The target is early nodulin-like protein 16 (phytocyanin domain) from Arabidopsis thaliana.

Target sequence: KRWTVGDNKFWNPNINYTIWAQDKHFYLDDWLYFVYERNQYNVIEVNETNYISCNPNNPIANWSRGAGRDLVHLNVTRHYYLISGNGGGCYGGMKLAVLVEK

Starting antibody Fv, numbered sequentially along each chain: VH: EVQLLESGGGLVQPGGSLRLSCAASGFTFSRSYMSWVRQAPGKGLEWVSSINVLGDVTYYADSVKGRFTISRDNSKNTLYLQMNSLRAEDTAVYYCARQPQYDPYYIYGNAVWGQGTTVTVSS VL: QAVLTQPASLSASPGASASLTCTLRSGIRVSGNLIYWYQQKPGSPPQYLLRYYSDSNKQQGSGVPSRFSGSKDASANAGILLISGLQSEDEADYYCMIFHGNDHVFGGGTKLTVL

Backbone model:
């Protein structure tokens, strides 16, 4: 299944992505789809500590391709933590935590 | 009541150093992103530096990079700015500010500014 | 070129409206930016007014009257602070701010005079 993160609000500041995610179940091989203004924000995967502190340094992965339409493959049963590491995005709430179930 | 109180300003000669402090109260300092913003006499606002909640990520304006160091002590609810190699153009009122932020897991807040502390760099 | 440009001054009559613009540099699109607005009265620190991204993504500062509102003019590549029903206490300097990369960038400020 492919999930459009934030639905019709997409990947933008001041949107509560914890509420967006709380009524959903994410399974192995699902996809997260991020839509945003190219070059204003990005999609990086970080550890839990850096998710909490909005630290964009030394990410687990950079999922950004430059078009503002990024796909994250949920291929491991674990927590994924995704932030925007630029544009003040994470400070503005552009952060998402999901737990992938089998 | 949310308060930010700056101290440590004063008159200093070019090349000198000052350490500014900002005491925070009325909010969860350890979950707040903080910054220093300055305003030269009769001029606009100029961002100086920012620091994340843990203090392990810092950012600086190009005009102060290499000379100023932002830090924080979450156990004392205090933000610092160490200013070295001061120049006449650093003369300004220095404001401590809580950055505007939104975080559904932690206290969010609008920007809050202190009253400022004055730094004058002259011979 | 400056990242944000604001007119240096603006005058308007009590009871009228003032529209303060914050124009983004070519290459930075207003549509992708959260615009923050601050008011500063003489001898005082700045005060947060509001932030605006879109009509469905905006926030008024605590205690800020509803006659202050934000918007954007995409054709002018500008954020807008609208102050309606102007009162004498609205006479102040007004700054816009955006994040550009990890930098906080302020406009040069607009001095609003209420005549």
């Amino acid at each position: 299944k492919r999930w459009t993160v934030g639905d019709n609000k997409f990947w933008n500041p001041n949107i509560n992505y914890t509420i967006w995610a709380q009524d959903k179940h994410f399974y192995l091989d699902d996809w997260l789809y991020f839509v945003y203004e190219r070059n204003q924000y990005n999609v990086i995967e970080v550890n839990e500590t850096n998710y909490i502190s909005c630290n964009p340094n030394n990410p687990i992965a950079n999922w950004s391709r430059g078009a503002g339409r990024d796909l994250v493959h949920l291929n491991v049963t674990r927590h994924y933590y995704l932030i925007s590491g630029n544009g003040g995005g994470c400070y503005g709430g552009m952060k998402l935590a999901v737990l992938v179930e089998k | 009541e949310v308060q930010l109180l700056e101290s440590g300003g004063g008159l200093v000669q070019p090349g000198g150093s000052l350490r500014l402090s900002c005491a925070a109260s009325g909010f969860t300092f350890s979950r707040s992103y903080m910054s220093w913003v300055r305003q030269a006499p009769g001029k606009g606002l100029e961002w100086v530096s920012s620091i994340n909640v843990l203090g392990d990520v810092t950012y600086y304006a190009d005009s102060v990079k290499g000379r100023f160091t932002i830090s924080r002590d979450n156990s004392k609810n205090t933000l610092y700015l160490q200013m070295n190699s001061l120049r006449a153009e650093d003369t300004a009122v220095y404001y401590c500010a809580r950055q505007p932020q939104y975080d559904p897991y932690y206290i969010y807040g609008n920007a809050v500014w202190g009253q400022g502390t004055t730094v004058t760099v002259s011979s | 070129q400056a990242v944000l440009t604001q007119p240096a001054s603006l005058s308007a009559s009590p009871g009228a409206s003032a529209s303060l613009t914050c124009t983004l540099r070519s290459g930075i699109r207003v549509s992708g930016n959260l615009i923050y607005w601050y008011q500063q009265k003489p001898g005082s620190p700045p005060q947060y007014l509001l932030r605006y991204y879109s009509d469905s993504n905006k926030q008024q500062g605590s205690g800020v009257p509803s006659r202050f509102s934000g918007s954007k003019d995409a054709s002018a590549n500008a954020g807008i602070l609208l102050i309606s029903g102007l009162q004498s206490e609205d006479e102040a300097d007004y700054y816009c701010m955006i994040f550009h990369g990890n930098d906080h960038v302020f406009g040069g400020g607009t001095k609003l005079t209420v005549l």

All structures and effects of sequence changes are computational predictions, not measurements.

Trial 1 makes the light-chain replacements p.Gly32Ser/p.Tyr53Phe. The Gly32 backbone hydrogen-bonds to target Gln40 and Tyr41, while Tyr53 hydrogen-bonds to target Asn12 and lies against it and Pro13. The variant ranks worse than the starting design, which remains the incumbent. Its pose is too uncertain for contacts to explain the result, and neither replacement can be singled out.

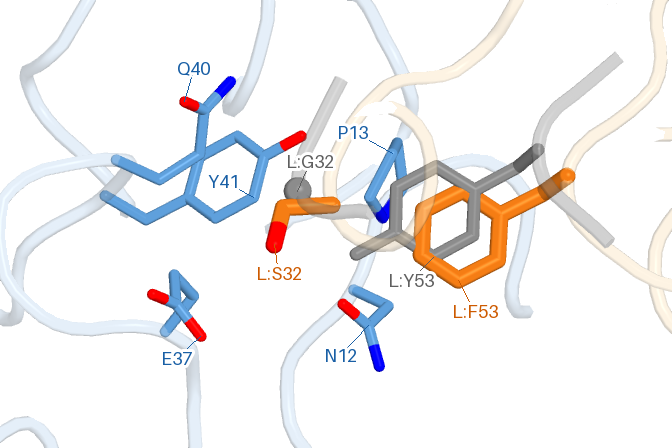
Light-chain p.Gly32Ser/p.Tyr53Phe, with old side chains in gray, new ones in orange, and target Asn12, Pro13, Glu37, Gln40 and Tyr41 in blue. In every panel, a dashed line is a polar contact in that particular model; the description keeps to bonds found in a majority of the models.

Trial 2 tests heavy-chain p.Pro104Tyr in CDR-H3, where the proline rests on target Asn16 and Thr18. The ranking is about the same, and the incumbent stays. The tyrosine reaches target Tyr51 and Ile52 on another helix, and hydrogen bonds are both gained and lost elsewhere, suggesting an even exchange.

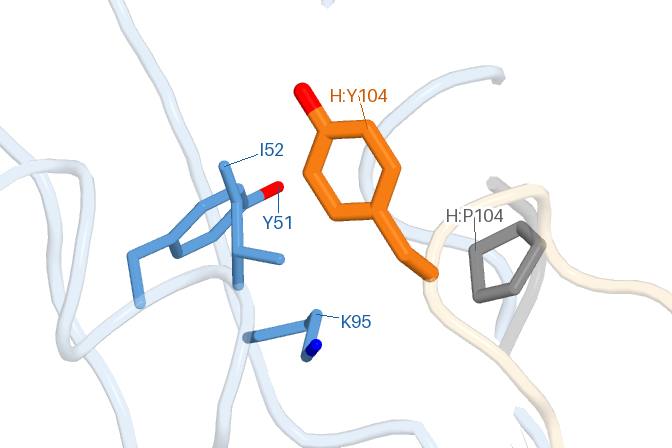
Heavy-chain p.Pro104Tyr near target Tyr51, Ile52 and Lys95, with the old binder superimposed on the new pose.

Trial 3, heavy-chain p.Tyr106Ser, replaces a CDR-H3 residue with no consistent target contact. Predicted binding is essentially unchanged, and the replacement is not kept. Serine also finds no lasting partner, so the ring appears dispensable in this background.

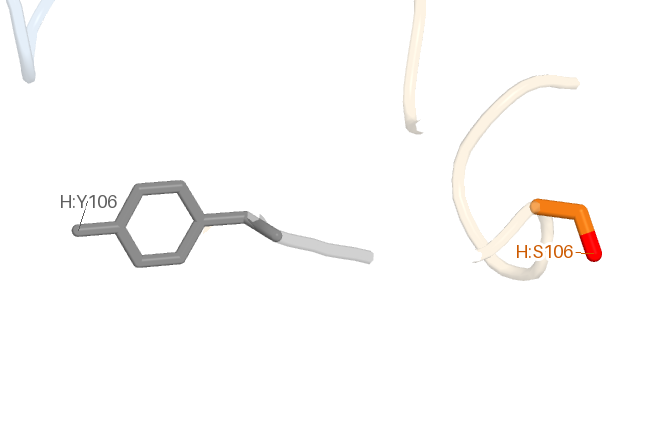
Heavy-chain p.Tyr106Ser, with the old binder superimposed on the new pose and no target residue near enough to show.

Trial 4 combines heavy-chain p.Pro104Tyr with light-chain p.Phe99Trp. The proline contacts target Asn16 and Thr18, and the CDR-L3 phenylalanine covers target Gly87 and Gly88. The pair ranks better and becomes the incumbent. Light-chain Trp99 retains the glycine contacts and extends to target Tyr91. Heavy-chain Tyr104 meets target Ile52, and heavy-chain Tyr106 now engages target Asn16 and Gly93. Since p.Pro104Tyr alone is neutral, the gain probably depends on the tryptophan, by itself or with the tyrosine. Glycines leave the backbone exposed, which may suit a broad, flat indole ring.

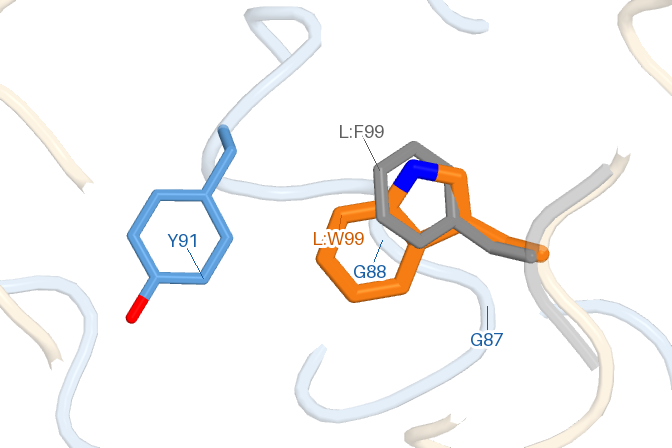
Light-chain p.Phe99Trp beside target Gly87, Gly88 and Tyr91.

Trial 5 pairs heavy-chain p.Tyr33Met with light-chain p.Ser31Arg. The CDR-H1 tyrosine lies against target Tyr91, and the CDR-L1 serine only grazes target Glu37. The variant ranks roughly level with the incumbent and is set aside. Methionine still meets target Tyr91, and arginine remains at the margin of target Glu37. Either both replacements matter little or their effects cancel.

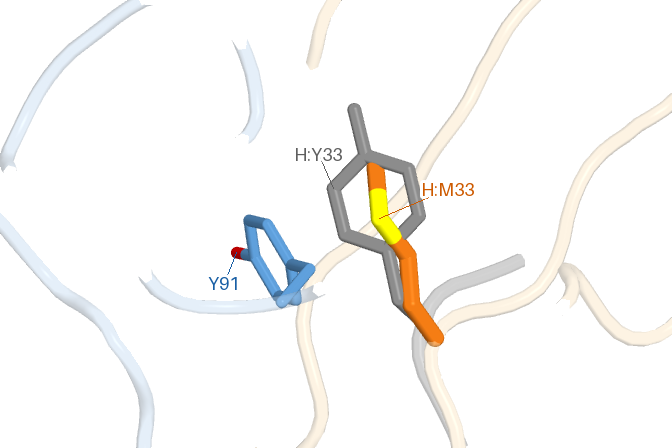
Heavy-chain p.Tyr33Met beside target Tyr91.

Trial 6, heavy-chain p.Tyr33Phe, removes the hydroxyl from the ring that contacts target Tyr91. It is predicted to strengthen binding slightly and is carried forward. Phenylalanine keeps the same partner, so the contacts do not explain the gain. One possibility is that a hydroxyl with no hydrogen bond to the target is mildly costly to bury.

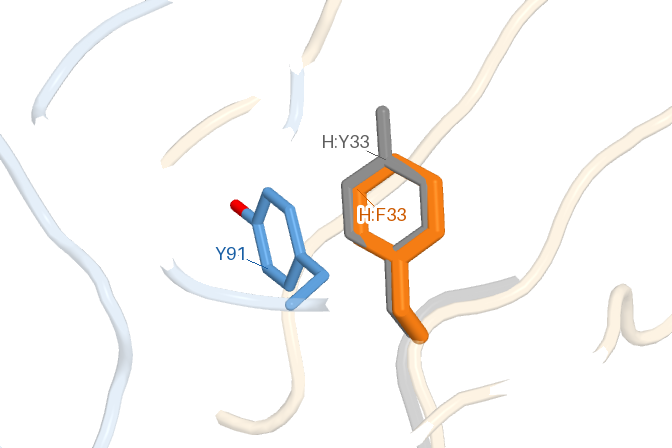
Heavy-chain p.Tyr33Phe beside target Tyr91.

Trial 7 joins heavy-chain p.Tyr102Phe to light-chain p.Ser31Arg. The CDR-H3 tyrosine rests on target Asn14 and Gly92 and shares a backbone hydrogen bond with target Tyr91, while the serine scarcely reaches target Glu37. This variant ranks better, and both replacements enter the incumbent. Phenylalanine preserves the tyrosine's contacts and adds target Gly93, and arginine now forms a salt bridge with target Glu37. Closer packing, charge pairing or both could account for the gain.

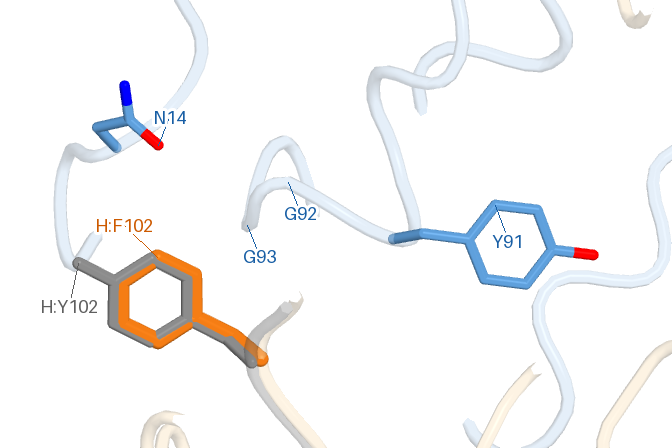
Heavy-chain p.Tyr102Phe among target Asn14, Tyr91, Gly92 and Gly93.

Trial 8 makes heavy-chain p.Val53Ser/p.Tyr104Val. Both positions face one target helix, the CDR-H2 valine at Ser53 and the tyrosine at Tyr51 and Ile52. The pair is predicted to weaken binding and is dropped. The new serine only brushes the helix, and the new valine keeps target Ile52 but loses Tyr51. The smaller side chains probably cover this surface less well, although their separate effects are unknown.

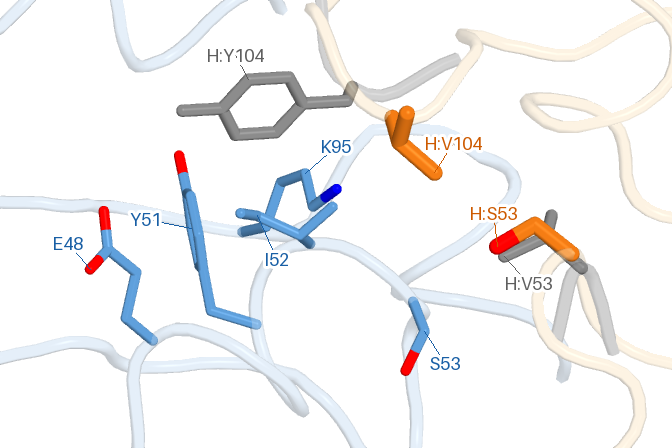
Heavy-chain p.Val53Ser/p.Tyr104Val with target Glu48, Tyr51, Ile52, Ser53 and Lys95.

In trial 9, heavy-chain p.Phe33Met/p.Val53Leu replaces residues that contact target Tyr91 and Ser53, respectively. The result ranks worse, leaving the incumbent in place. Both new residues keep those partners, and heavy-chain Tyr59 also engages target Tyr91. However, heavy-chain Phe102 leaves target Gly92 and Gly93, and light-chain Arg31 loses its salt bridge. The altered shapes may disturb how the rest of the antibody sits.

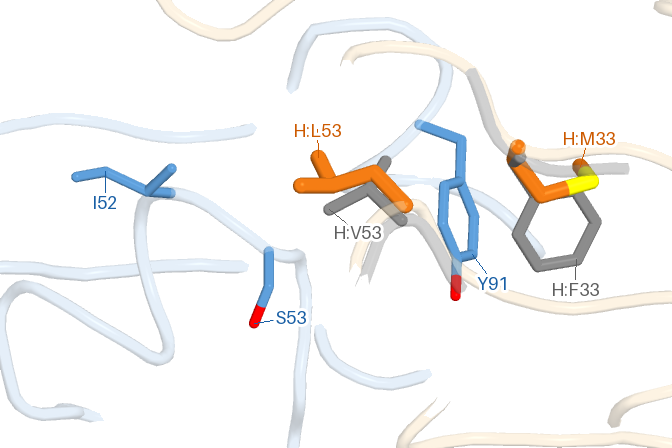
Heavy-chain p.Phe33Met/p.Val53Leu with target Ile52, Ser53 and Tyr91.

Trial 10 tests light-chain p.Arg29Lys, where the CDR-L1 arginine forms a salt bridge with target Glu37. The ranking hardly moves, and arginine is retained. Lysine makes the same bridge, suggesting that either positive side chain serves here.

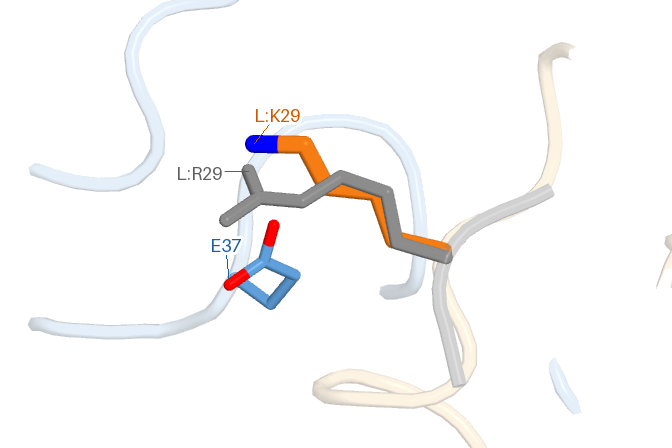
Light-chain p.Arg29Lys beside target Glu37.

Trial 11, light-chain p.Asn102Asp, changes a CDR-L3 residue in marginal contact with target Gly85, Asn86 and Gly87. Binding is predicted to weaken, so the incumbent stands. Aspartate has no persistent partner, and heavy-chain Asn52 and Phe102 lose contacts elsewhere. An uncompensated negative charge near the interface may be unfavorable, but the local contacts offer little explanation.

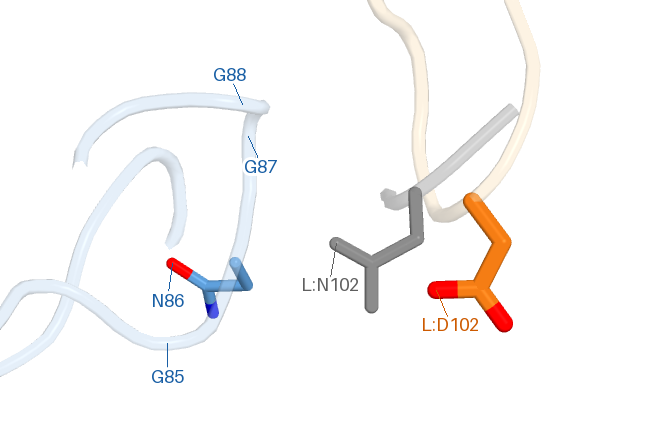
Light-chain p.Asn102Asp near target Gly85, Asn86, Gly87 and Gly88.

Trial 12 combines heavy-chain p.Tyr104Met with light-chain p.Gly32Leu. The tyrosine covers target Tyr51 and Ile52, and the glycine lightly touches target Glu37, Gln40 and Tyr41. The variant ranks far worse and is discarded. Methionine keeps only target Ile52. Leucine presses against target Glu37 and Gln40, and its backbone hydrogen-bonds to target Gln40 and Tyr41. Lost aromatic packing or strain from replacing glycine could outweigh these added contacts.

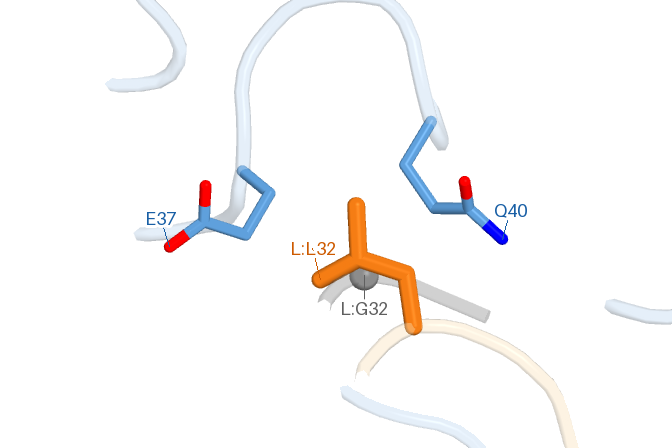
Light-chain p.Gly32Leu beside target Glu37 and Gln40.

Trial 13 makes heavy-chain p.Phe33Met alone, replacing the ring that lies against target Tyr91. It is predicted to weaken binding greatly and is not adopted. Methionine still reaches target Tyr91, but CDR-H3 contacts change: heavy-chain Tyr104 loses target Ile52, and heavy-chain Tyr106 loses target Asn16 and Thr18. A rigid ring may seat the heavy chain better than a flexible thioether. The milder outcomes with methionine in trials 5 and 9 suggest that its cost depends on the background and the accompanying replacement.

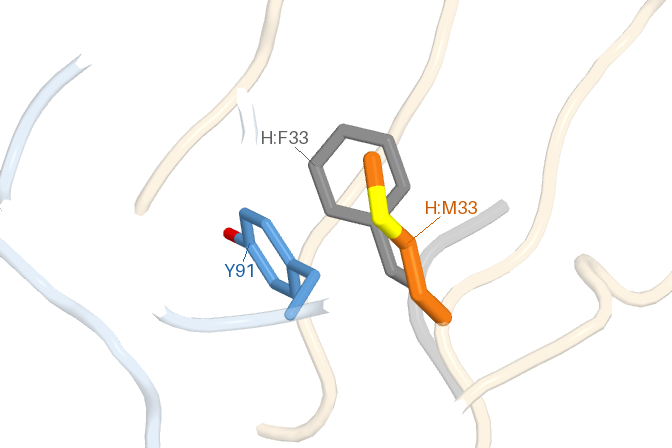
Heavy-chain p.Phe33Met beside target Tyr91.

Trial 14 tests heavy-chain p.Phe33Lys/p.Val53Thr, at the residues contacting target Tyr91 and Ser53. The pair ranks far worse, and the incumbent is unchanged. No reliable pose emerges, so new contacts cannot be assigned. Placing charged and polar groups at two nonpolar contact positions is a plausible cause.

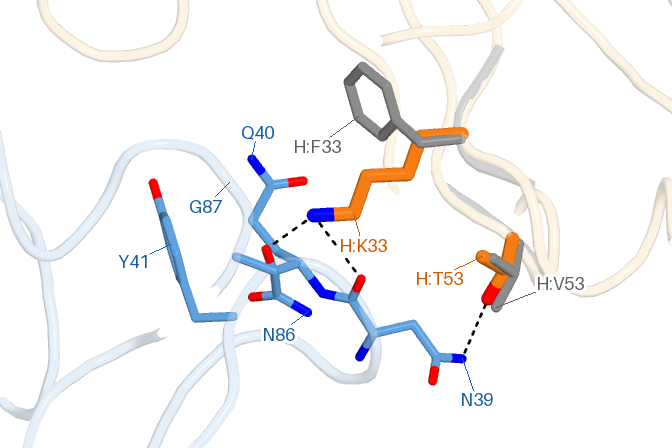
Heavy-chain p.Phe33Lys/p.Val53Thr with target Asn39, Gln40, Tyr41, Asn86 and Gly87, the old binder superimposed on the new pose.

In trial 15, light-chain p.Arg31Lys replaces an arginine that forms a salt bridge with target Glu37. Little changes in predicted binding, and arginine stays. Lysine only skims the glutamate, while light-chain Arg29 gains packing against it. The bridge from light-chain position 31 thus seems dispensable, at least while its positive charge and the neighboring arginine remain.

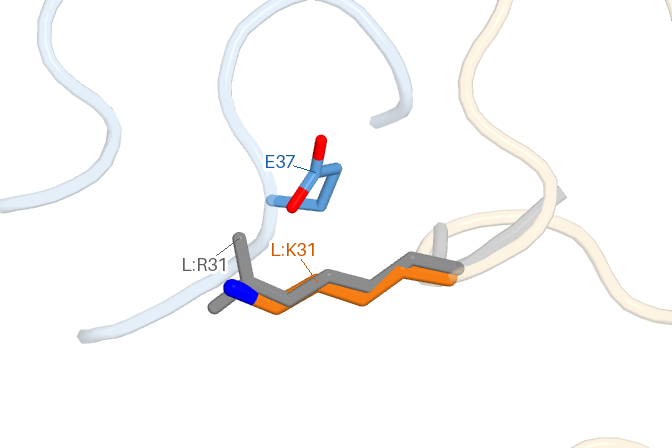
Light-chain p.Arg31Lys near target Glu37.

Trial 16 makes light-chain p.Gly32Tyr, at the glycine bordering target Glu37, Gln40 and Tyr41. It ranks far worse and is not carried forward. Tyrosine lies against target Glu37, and its backbone hydrogen-bonds to target Gln40. Meanwhile, light-chain Arg31 loses its salt bridge and light-chain Gly101 its backbone bond to target Gly87. Together with trials 1 and 12, this suggests that the loop needs the small size or backbone freedom of glycine.

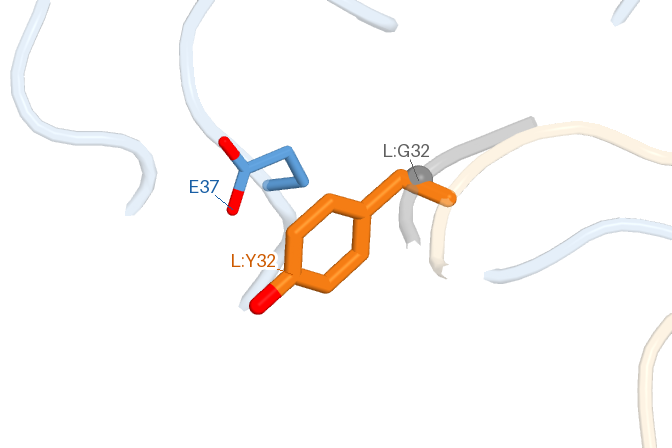
Light-chain p.Gly32Tyr beside target Glu37.

Trial 17 pairs heavy-chain p.Val53Asn with light-chain p.Arg51Gln. The valine rests on target Ser53, and the framework arginine hydrogen-bonds to target Asn14. The combination is predicted to weaken binding, and the incumbent is kept. Both new residues preserve those contacts, but light-chain Asn57 loses its hydrogen bonds to target Pro13 and Asn14, as does light-chain Gly101 to target Gly87. The cost may therefore be indirect and cannot be assigned to either replacement.

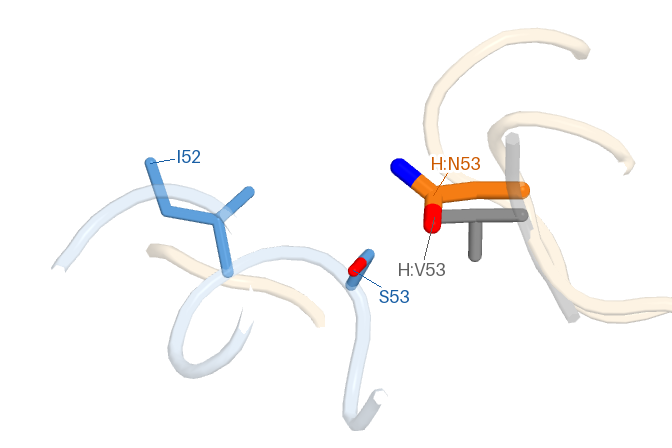
Heavy-chain p.Val53Asn beside target Ile52 and Ser53.

The best design overall is that of trial 7, carrying heavy-chain p.Tyr33Phe/p.Tyr102Phe/p.Pro104Tyr and light-chain p.Ser31Arg/p.Phe99Trp. It ranks far better than the start, and its interface is predicted with moderate confidence.

Final sequence: VH: EVQLLESGGGLVQPGGSLRLSCAASGFTFSRSFMSWVRQAPGKGLEWVSSINVLGDVTYYADSVKGRFTISRDNSKNTLYLQMNSLRAEDTAVYYCARQPQFDYYYIYGNAVWGQGTTVTVSS VL: QAVLTQPASLSASPGASASLTCTLRSGIRVRGNLIYWYQQKPGSPPQYLLRYYSDSNKQQGSGVPSRFSGSKDASANAGILLISGLQSEDEADYYCMIWHGNDHVFGGGTKLTVL

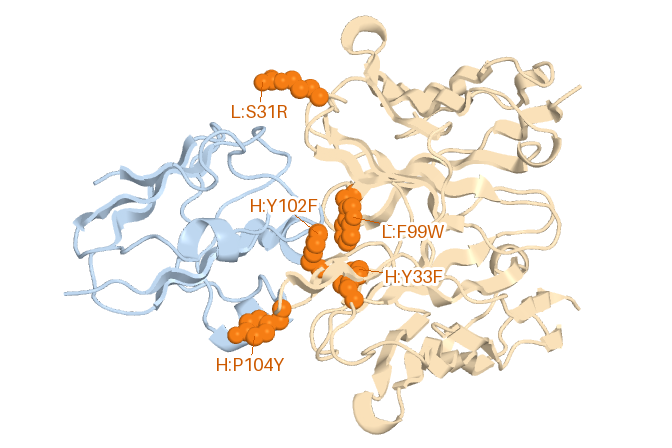
The whole final complex, with the target in pale blue, the binder in pale orange and side chains that differ from the start as orange spheres.

Against this target, the predictions favor aromatic side chains around target Tyr91 and the nearby glycines. These are phenylalanine at heavy-chain 33 against target Tyr91, tryptophan at light-chain 99 over target Gly87 and Gly88, and phenylalanine at heavy-chain 102 over target Asn14, Gly92 and Gly93. On the target helix bearing Tyr51, Ile52 and Ser53, they favor keeping valine at heavy-chain 53 and tyrosine at heavy-chain 104. The preferences at heavy-chain 53, 102 and 104 rest on paired replacements and are less certain.

Near target Glu37, the favored design carries positive charges at light-chain 29 and 31, and either position tolerates lysine in place of arginine. It also holds hydrogen bonds from light-chain Arg51, Tyr53 and Asn57 to the target loop spanning Asn12 to Asn14, and from light-chain Gly101 to the backbone of target Gly87. The predictions most clearly disfavor bulk in place of light-chain Gly32 and loss of the ring at heavy-chain 33, followed by aspartate at light-chain 102.